The target is a cytosolic fatty-acid binding proteins domain-containing protein from Euthyneura, or possibly one domain of it.

Target sequence: MDNFYGSWKVQLDKTVGVAEVGKLFGWTEEKQQQISSLDYTLLIEASGDKTRCFLDYGAISLEFFFKLGEPFDYTGADGTQAKCTVVLDGGRLVESYVSDAGPKWQTERALNGSTMTATTTFEGADVKCIQVLVKV

Starting minibinder sequence: SPPIKTFEDFQEAVEEHRKILREEGLNLEEQRELFEGFLRNAMAFVSSGGGLTEEEIDEIDRIMSQFFNVYVLMFPEFEDKSKEFFRKLRAN

Backbone model:
């Protein structure tokens, strides 16, 4: 877990797959553009016996506290609400999401030096989104 | 939050908003309330008319576009407020 701690800045020019996700969920072109342009920093740090995640989007921020293996309430930048469970699997951080509507999805985070690759996949769909973050 | 009477006041209010988000663990409802207060002051400022240069109007447009892109995405009720803000800004 400790190697994921730190501040990670998204590399928007390396994000792929947002248009395909938008087609899956029926997003307007405007929403696809808004999501594709979300610039943010992800802070992951220890907070007592929990892990704190803080996403700084500039004009709005999101904050989550969790223990590995224990579900918590998630609200995404587009207002999507889900239950999230985070586990470590083979040195990768795996986030599993379940909402009341729509497919389940996962985000798997893999580290290579100062680079984090976040890969999001959706149950029952041949679609993925990849985001690249750099430690700052 | 102090009233916005000048372009410099607007810049300071933007920096204060961002500082609060970084330093105070606000939940989403608290952030929505903070933005509403800021927007009310910014709306009053651009509605007062006169005194803004074209360059200042463009900078306000750029900054508020960033705010509204996120806030409309999270809280769709801000879409009508966004349209009204930019209409009044460009009437200067």
């Amino acid at each position: 877990m400790d190697n994921f701690y730190g501040s990670w800045k998204v590399q928007l020019d390396k994000t792929v797959g947002v248009a395909e996700v938008g087609k899956l969920f029926g997003w307007t072109e405007e929403k696809q553009q808004q999501i594709s342009s979300l610039d943010y920093t992800l802070l992951i740090e220890a907070s007592g016996d929990k892990t704190r995640c803080f996403l700084d989007y500039g004009a709005i921020s999101l904050e989550f506290f969790f223990k590995l293996g224990e579900p918590f309430d998630y609200t995404g930048a587009d207002g999507t609400q889900a239950k999230c469970t985070v586990v470590l699997d083979g040195g990768r951080l795996v986030e599993s999401y379940v909402s009341d509507a729509g497919p389940k999805w996962q985000t798997e985070r893999a580290l290579n030096g100062s680079t984090m690759t976040a890969t999001t996949t959706f149950e029952g769909a041949d679609v993925k989104c990849i985001q690249v973050l750099v430690k700052v | 939050s102090p009233p916005i009477k000048t372009f410099e006041d607007f810049q300071e209010a933007v920096e204060e908003h961002r500082k609060i988000l970084r330093e105070e663990g606000l939940n989403l409802e608290e952030q929505r309330e903070l933005f509403e207060g800021f927007l009310r002051n910014a709306m009053a400022f651009v509605s007062s008319g006169g005194g803004l240069t074209e360059e200042e109007i463009d900078e306000i447009d750029r900054i508020m576009s960033q705010f509204f892109n996120v806030y409309v995405l999270m809280f769709p009720e801000f879409e009508d407020k966004s349209k009204e803000f930019f209409r009044k800004l460009r009437a200067n």

All structures and outcomes described here are computational predictions, untested by experiment.

The first design combines Val70Ile and Met74Leu in the binder's third helix, where both original residues touch target Ile60 and the methionine also meets Ala77. What the pair does to predicted binding is strengthen it. Ile70 additionally reaches target Leu38 and Tyr57, and Leu74 adds Asp78. Fuller nonpolar packing is a plausible cause, though neither mutation can be credited alone. This design becomes the template, the best so far, on which further mutations are made.

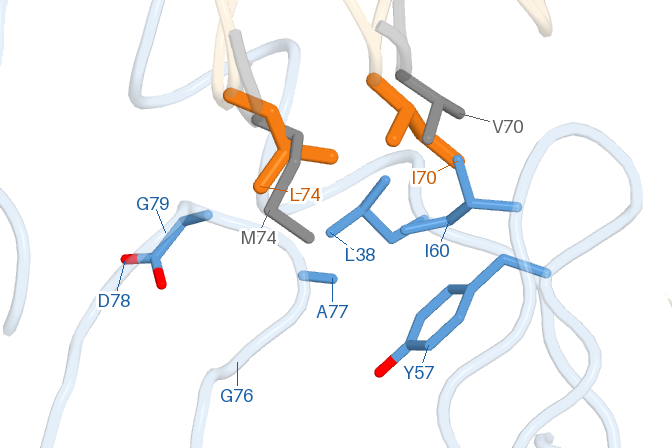
Val70Ile and Met74Leu near target Leu38, Tyr57, Ile60 and Ala77, with old side chains gray, new ones orange and target residues blue. The close-ups each come from a single predicted structure, whose polar contacts are dashed; the text follows the consensus of the predictions, so the two can differ.

Phe67Leu replaces a third-helix ring that rests against target Ala59. Modelled target engagement is greatly reduced relative to the template. Leucine still touches Ala59, so the contacts do not explain the loss, although the ring's bulk may matter.

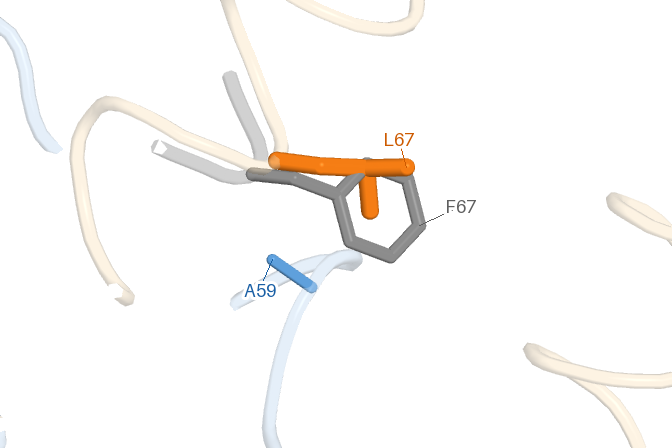
Phe67Leu beside target Ala59.

Leu28Lys and Val72Ser alter a second-helix leucine lying against target Leu62 and Thr75 and a third-helix valine that grazes Gln34. According to the structural model, the pair sharply decreases binding. The binder cannot be placed reliably, so new contacts are unknown. Charge at a nonpolar contact may be responsible, but either mutation could contribute.

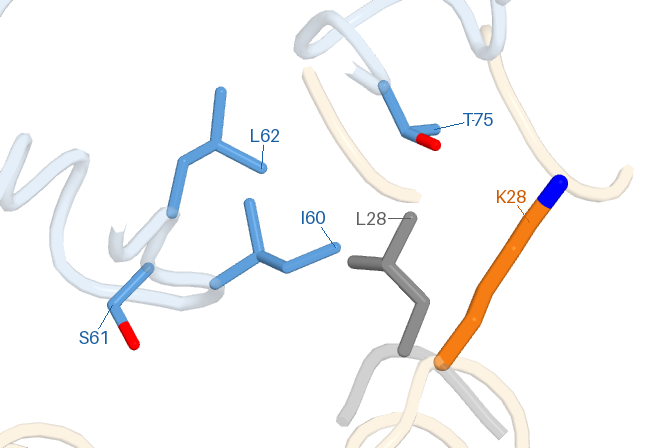
Leu28Lys with target Ile60, Leu62 and Thr75.

Gln66Phe changes a third-helix residue that only brushes target Ala59. The variant is predicted to lose much affinity. The ring lies against target Gly58 and Ala59, so added contact need not help, and the cause of the loss is unclear.

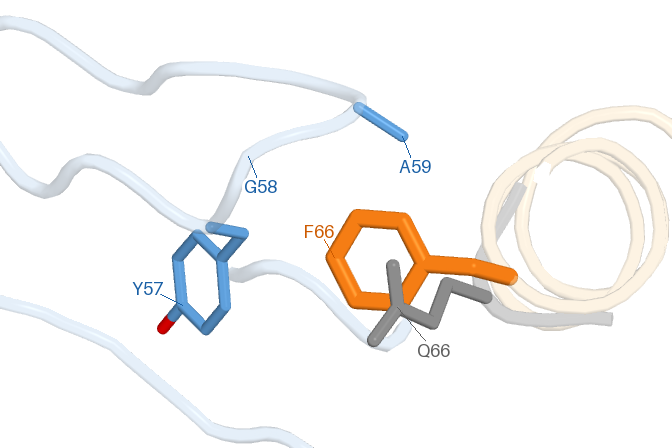
Gln66Phe near target Tyr57, Gly58 and Ala59.

Leu74Trp enlarges the binder residue that meets target Ile60, Ala77 and Asp78. Its predicted effect is to weaken binding greatly. Tryptophan spreads to target Leu62, Thr75, Gly76 and Gly79 and hydrogen-bonds to the Ala77 backbone. However, binder Leu28 loses target Leu62 and binder Gln31 loses Ile60, suggesting that the indole crowds its neighbours.

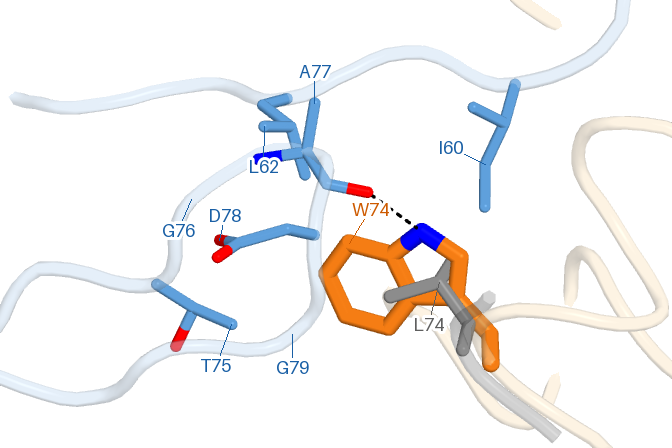
Leu74Trp among target Ile60, Leu62, Thr75 and Ala77.

Leu21Tyr alters a first-helix residue that touches target Ala59 and Ile60 and hydrogen-bonds through its backbone to Ser61. Computed engagement falls far below that of the template. Tyrosine retains only Ile60, and binder Gln31 also loses its bond to the target Ser61 backbone. The ring is probably too large for this close approach.

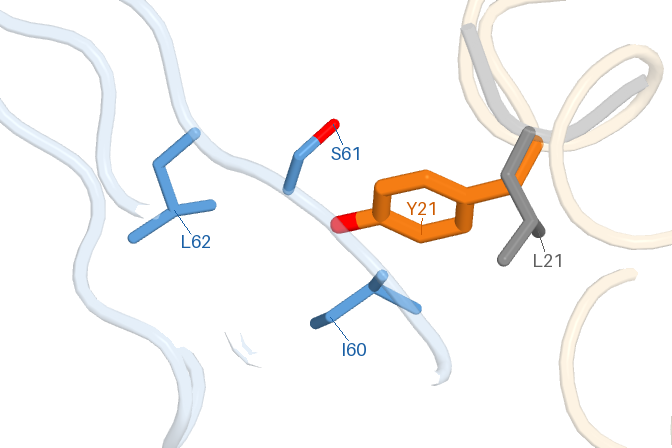
Leu21Tyr near target Ile60, Ser61 and Leu62, with the old binder superposed on the new pose.

Arg18Ser shortens a first-helix side chain in marginal contact with target Gly58. In the model, the mutation decreases binding. Serine still grazes Gly58, but binder Leu21, Leu28 and Gln31 lose packing, so arginine may help to seat the binder indirectly.

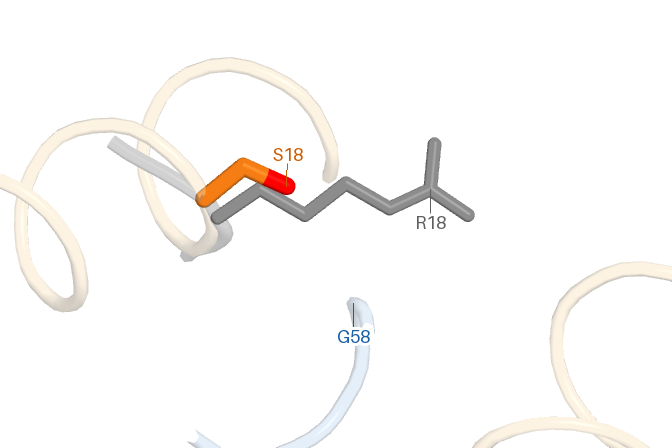
Arg18Ser beside target Gly58.

Leu28Arg puts a charge where the binder meets target Leu62 and Thr75. This variant suffers a large loss of predicted affinity. Arginine trades those contacts for a hydrogen bond to the target Gly76 backbone. Although further bonds form elsewhere, they apparently cannot replace the leucine's nonpolar fit.

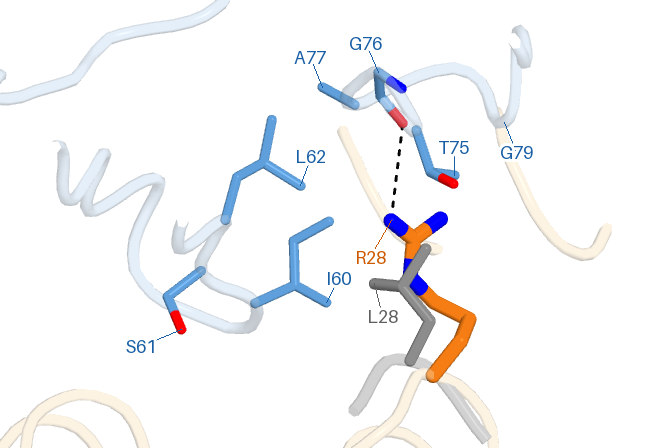
Leu28Arg near target Leu62, Thr75 and Gly76.

Leu21Trp replaces the binder leucine beside target Ala59, Ile60 and Ser61 with the largest side chain. The expected result is much weaker binding. No dependable bound arrangement emerges, which is consistent with limited room here but leaves no contacts to interpret.

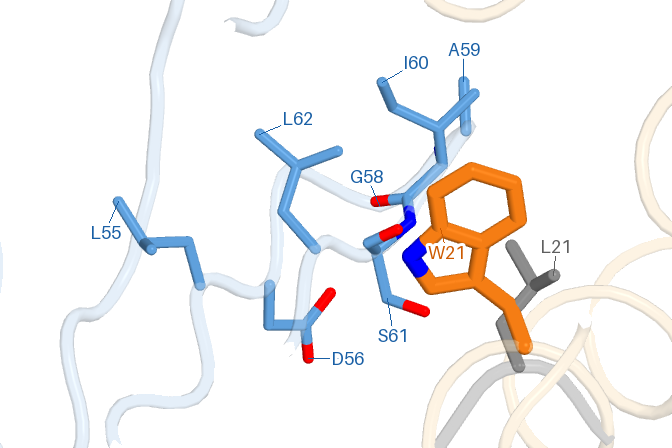
Leu21Trp superposed on the earlier design's pose, near target Ala59, Ile60 and Ser61.

Asn27Ser changes a binder loop residue that has no persistent contact with the target. Predicted engagement is comparable to that of the template. Serine likewise finds no stable partner, which probably explains the tolerance, and the mutation is not retained.

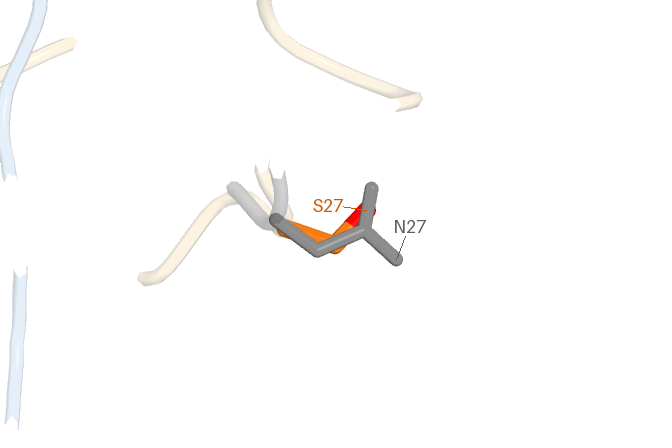
Asn27Ser, with no target residue close enough to draw.

Tyr71Val removes a third-helix ring that touches target Ala59 and Ile60 and hydrogen-bonds to the Ala59 backbone. According to the model, it increases binding, and it joins the template. Valine only skims those residues, but binder His17 now contacts Ala59 and bonds to its backbone, while binder Arg18 forms a salt bridge with target Asp56. The smaller residue may let the first helix settle more favorably, despite losses that include the bond from binder Leu21 to target Ser61.

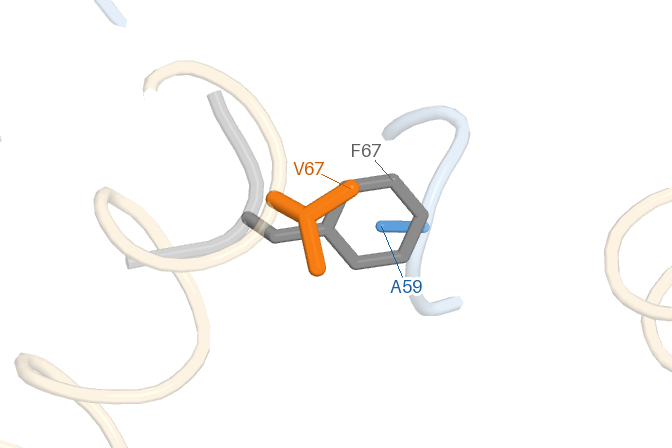
Phe67Val beside target Ala59.



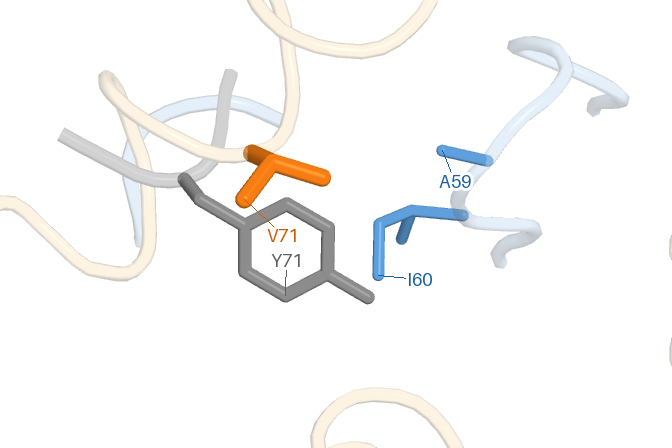
Tyr71Val beside target Ala59 and Ile60.

That comparison is with the Tyr71 template, as is the design that immediately precedes it, Arg18Thr with Phe67Val, which changes the binder residues facing target Gly58 and Ala59. The double variant is predicted to lose much affinity. Both contacts persist and so do not explain the result, though each position also suffers when shortened alone.

On the Val71 template, Arg22Gln alters a first-helix residue that lies against target Phe54 and hydrogen-bonds through its backbone to Arg52. What it does to predicted binding is leave it about as is. Glutamine keeps Phe54 without the bond, suggesting that the bond and charge add little. The template retains arginine.

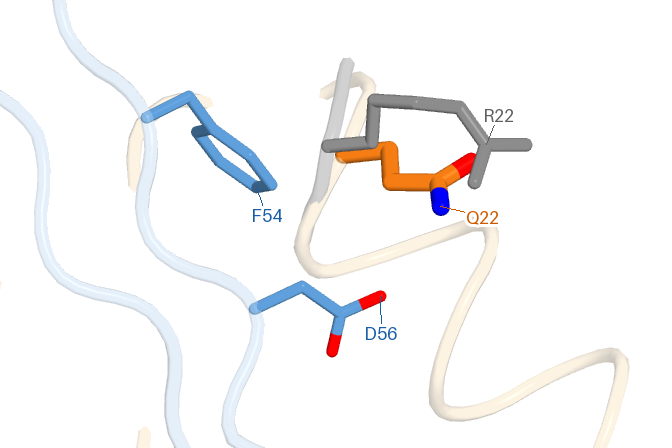
Arg22Gln near target Phe54 and Asp56.

Leu21Phe and Leu28Phe replace one binder leucine touching target Ile60 and Ser61 and another now only loosely meeting Ile60, Leu62 and Thr75. Modelled engagement is greatly reduced. Phe21 adds target Ala59, and Phe28 rests on Leu62 and Thr75. Crowding at position 21 would agree with the other aromatic substitutions, but the two mutations are not separated.

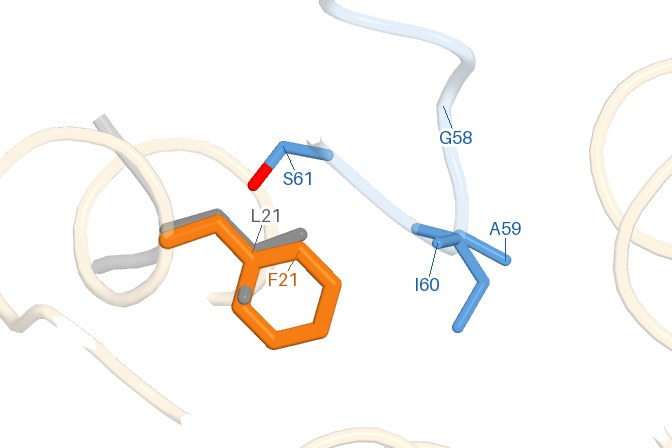
Leu21Phe near target Ala59, Ile60 and Ser61.

Leu21Val shortens the binder side chain facing target Ile60 and Ser61. The variant gains predicted affinity and becomes the template. Valine adds target Ala59 and restores the backbone bond to Ser61, and binder Leu28 regains Leu62, although the salt bridge from binder Arg18 is lost. A compact residue probably lets the helix approach the target strand more closely.

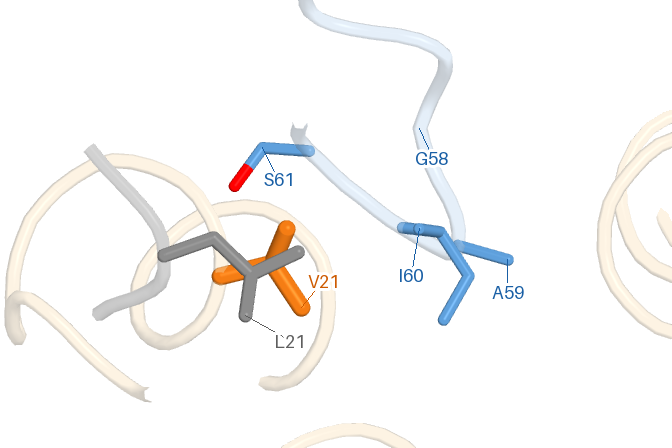
Leu21Val near target Ala59, Ile60 and Ser61.

Asn27Ser recurs on this template, where the binder's loop asparagine still lacks a steady target partner. The model indicates essentially unaffected binding. Serine also stays out of the interface and is not carried forward.

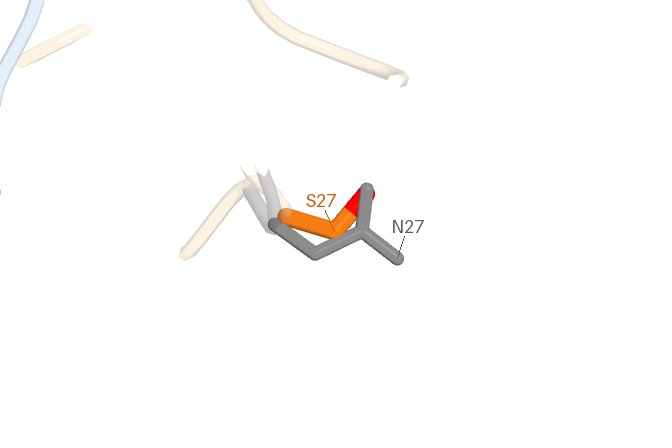
Asn27Ser, with no target residue within drawing range.

Gly50Ala adds a methyl group at another binder loop position without lasting target contact. The variant roughly keeps its computed affinity, presumably because alanine makes no such contact either. The template is unchanged.

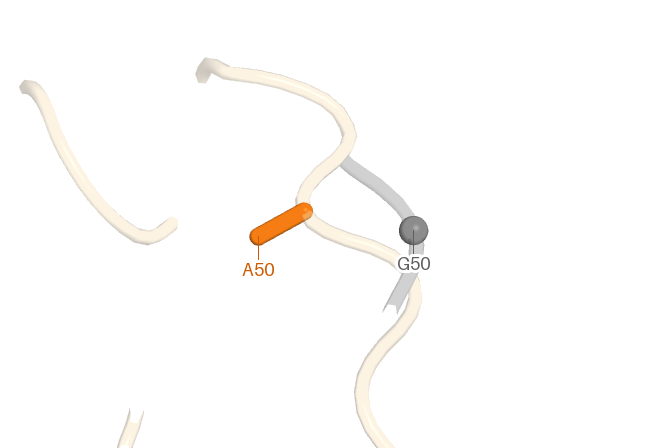
Gly50Ala, with no target residue near enough to show.

Leu74Met restores the starting residue where the binder's leucine touches target Ile60 and Ala77. Predicted binding stays about level, and leucine is retained. Methionine keeps Ala77 and exchanges Ile60 for Leu62, so either flexible nonpolar chain seems adequate. This hints that Val70Ile mattered more in the first design, though the background differs.

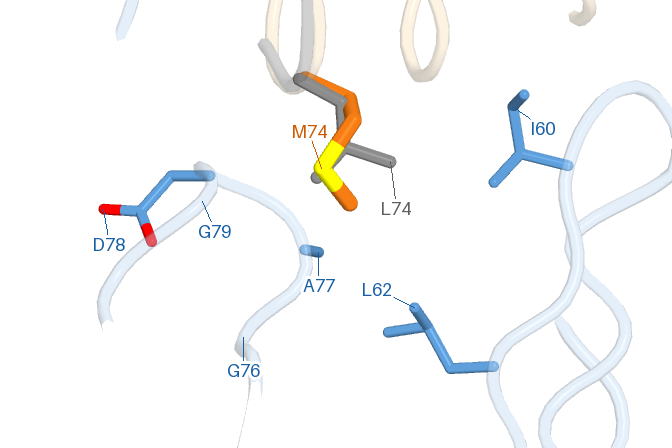
Leu74Met among target Ile60, Leu62 and Ala77.

Leu74Trp again replaces that leucine against target Ile60 and Ala77, now alongside binder Val21 and Val71. Predicted engagement is reduced relative to the template. Tryptophan contacts target Leu62, Thr75, Gly76 and Ala77 but leaves Ile60. Binder Leu28 again loses Leu62, suggesting competition for the same surface.

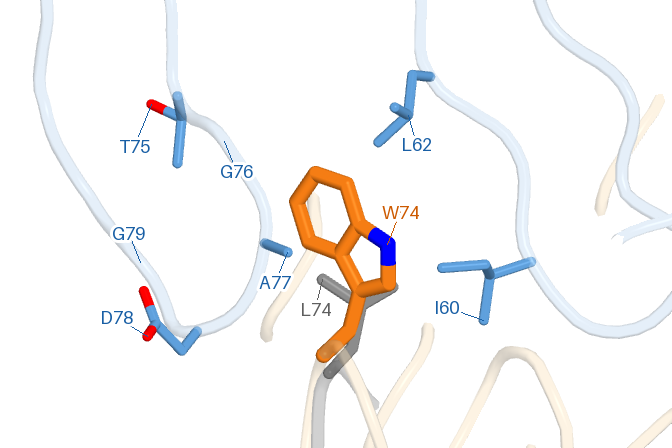
Leu74Trp near target Leu62, Thr75, Gly76 and Ala77.

The best design overall carries Leu21Val, Val70Ile, Tyr71Val and Met74Leu. Its interface is modelled with confidence, and it is predicted to bind far better than the starting design.

Final sequence: SPPIKTFEDFQEAVEEHRKIVREEGLNLEEQRELFEGFLRNAMAFVSSGGGLTEEEIDEIDRIMSQFFNIVVLLFPEFEDKSKEFFRKLRAN

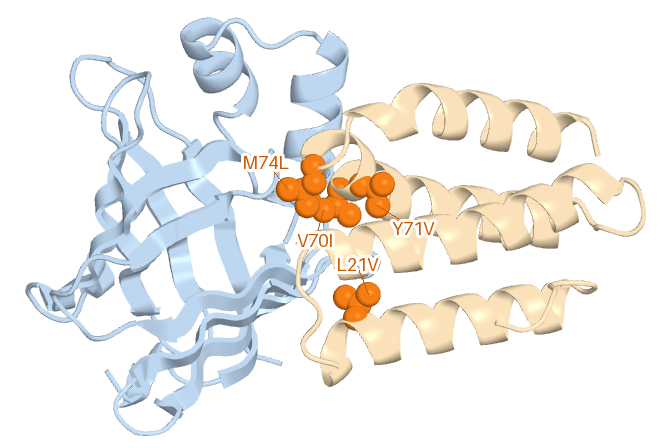
The final complex, with the target pale blue, the binder pale orange and side chains that differ from the start as orange spheres.

The predictions favor a binder that surrounds the target's Ala59 and Ile60 loop with closely fitting nonpolar side chains. On the binder, this means valine at 21 and 71, phenylalanine at 67, isoleucine at 70, and leucine or methionine at 74. Binder Leu28 covers target Leu62, while binder Leu73, never varied, lies against target Lys31, Gln34, Ile35, Leu38 and Asp78. Hydrogen bonds link binder His17 to the target Ala59 backbone, and binder Gln31 and the Val21 backbone to target Ser61. Arginine is preferred at binder position 18, whereas 22, 27 and 50 tolerate the substitutions tried. The predictions disfavor aromatic residues at 21, phenylalanine at 66, tryptophan at 74, positive charge at 28 and smaller aliphatic residues at 67, even where these create additional contacts.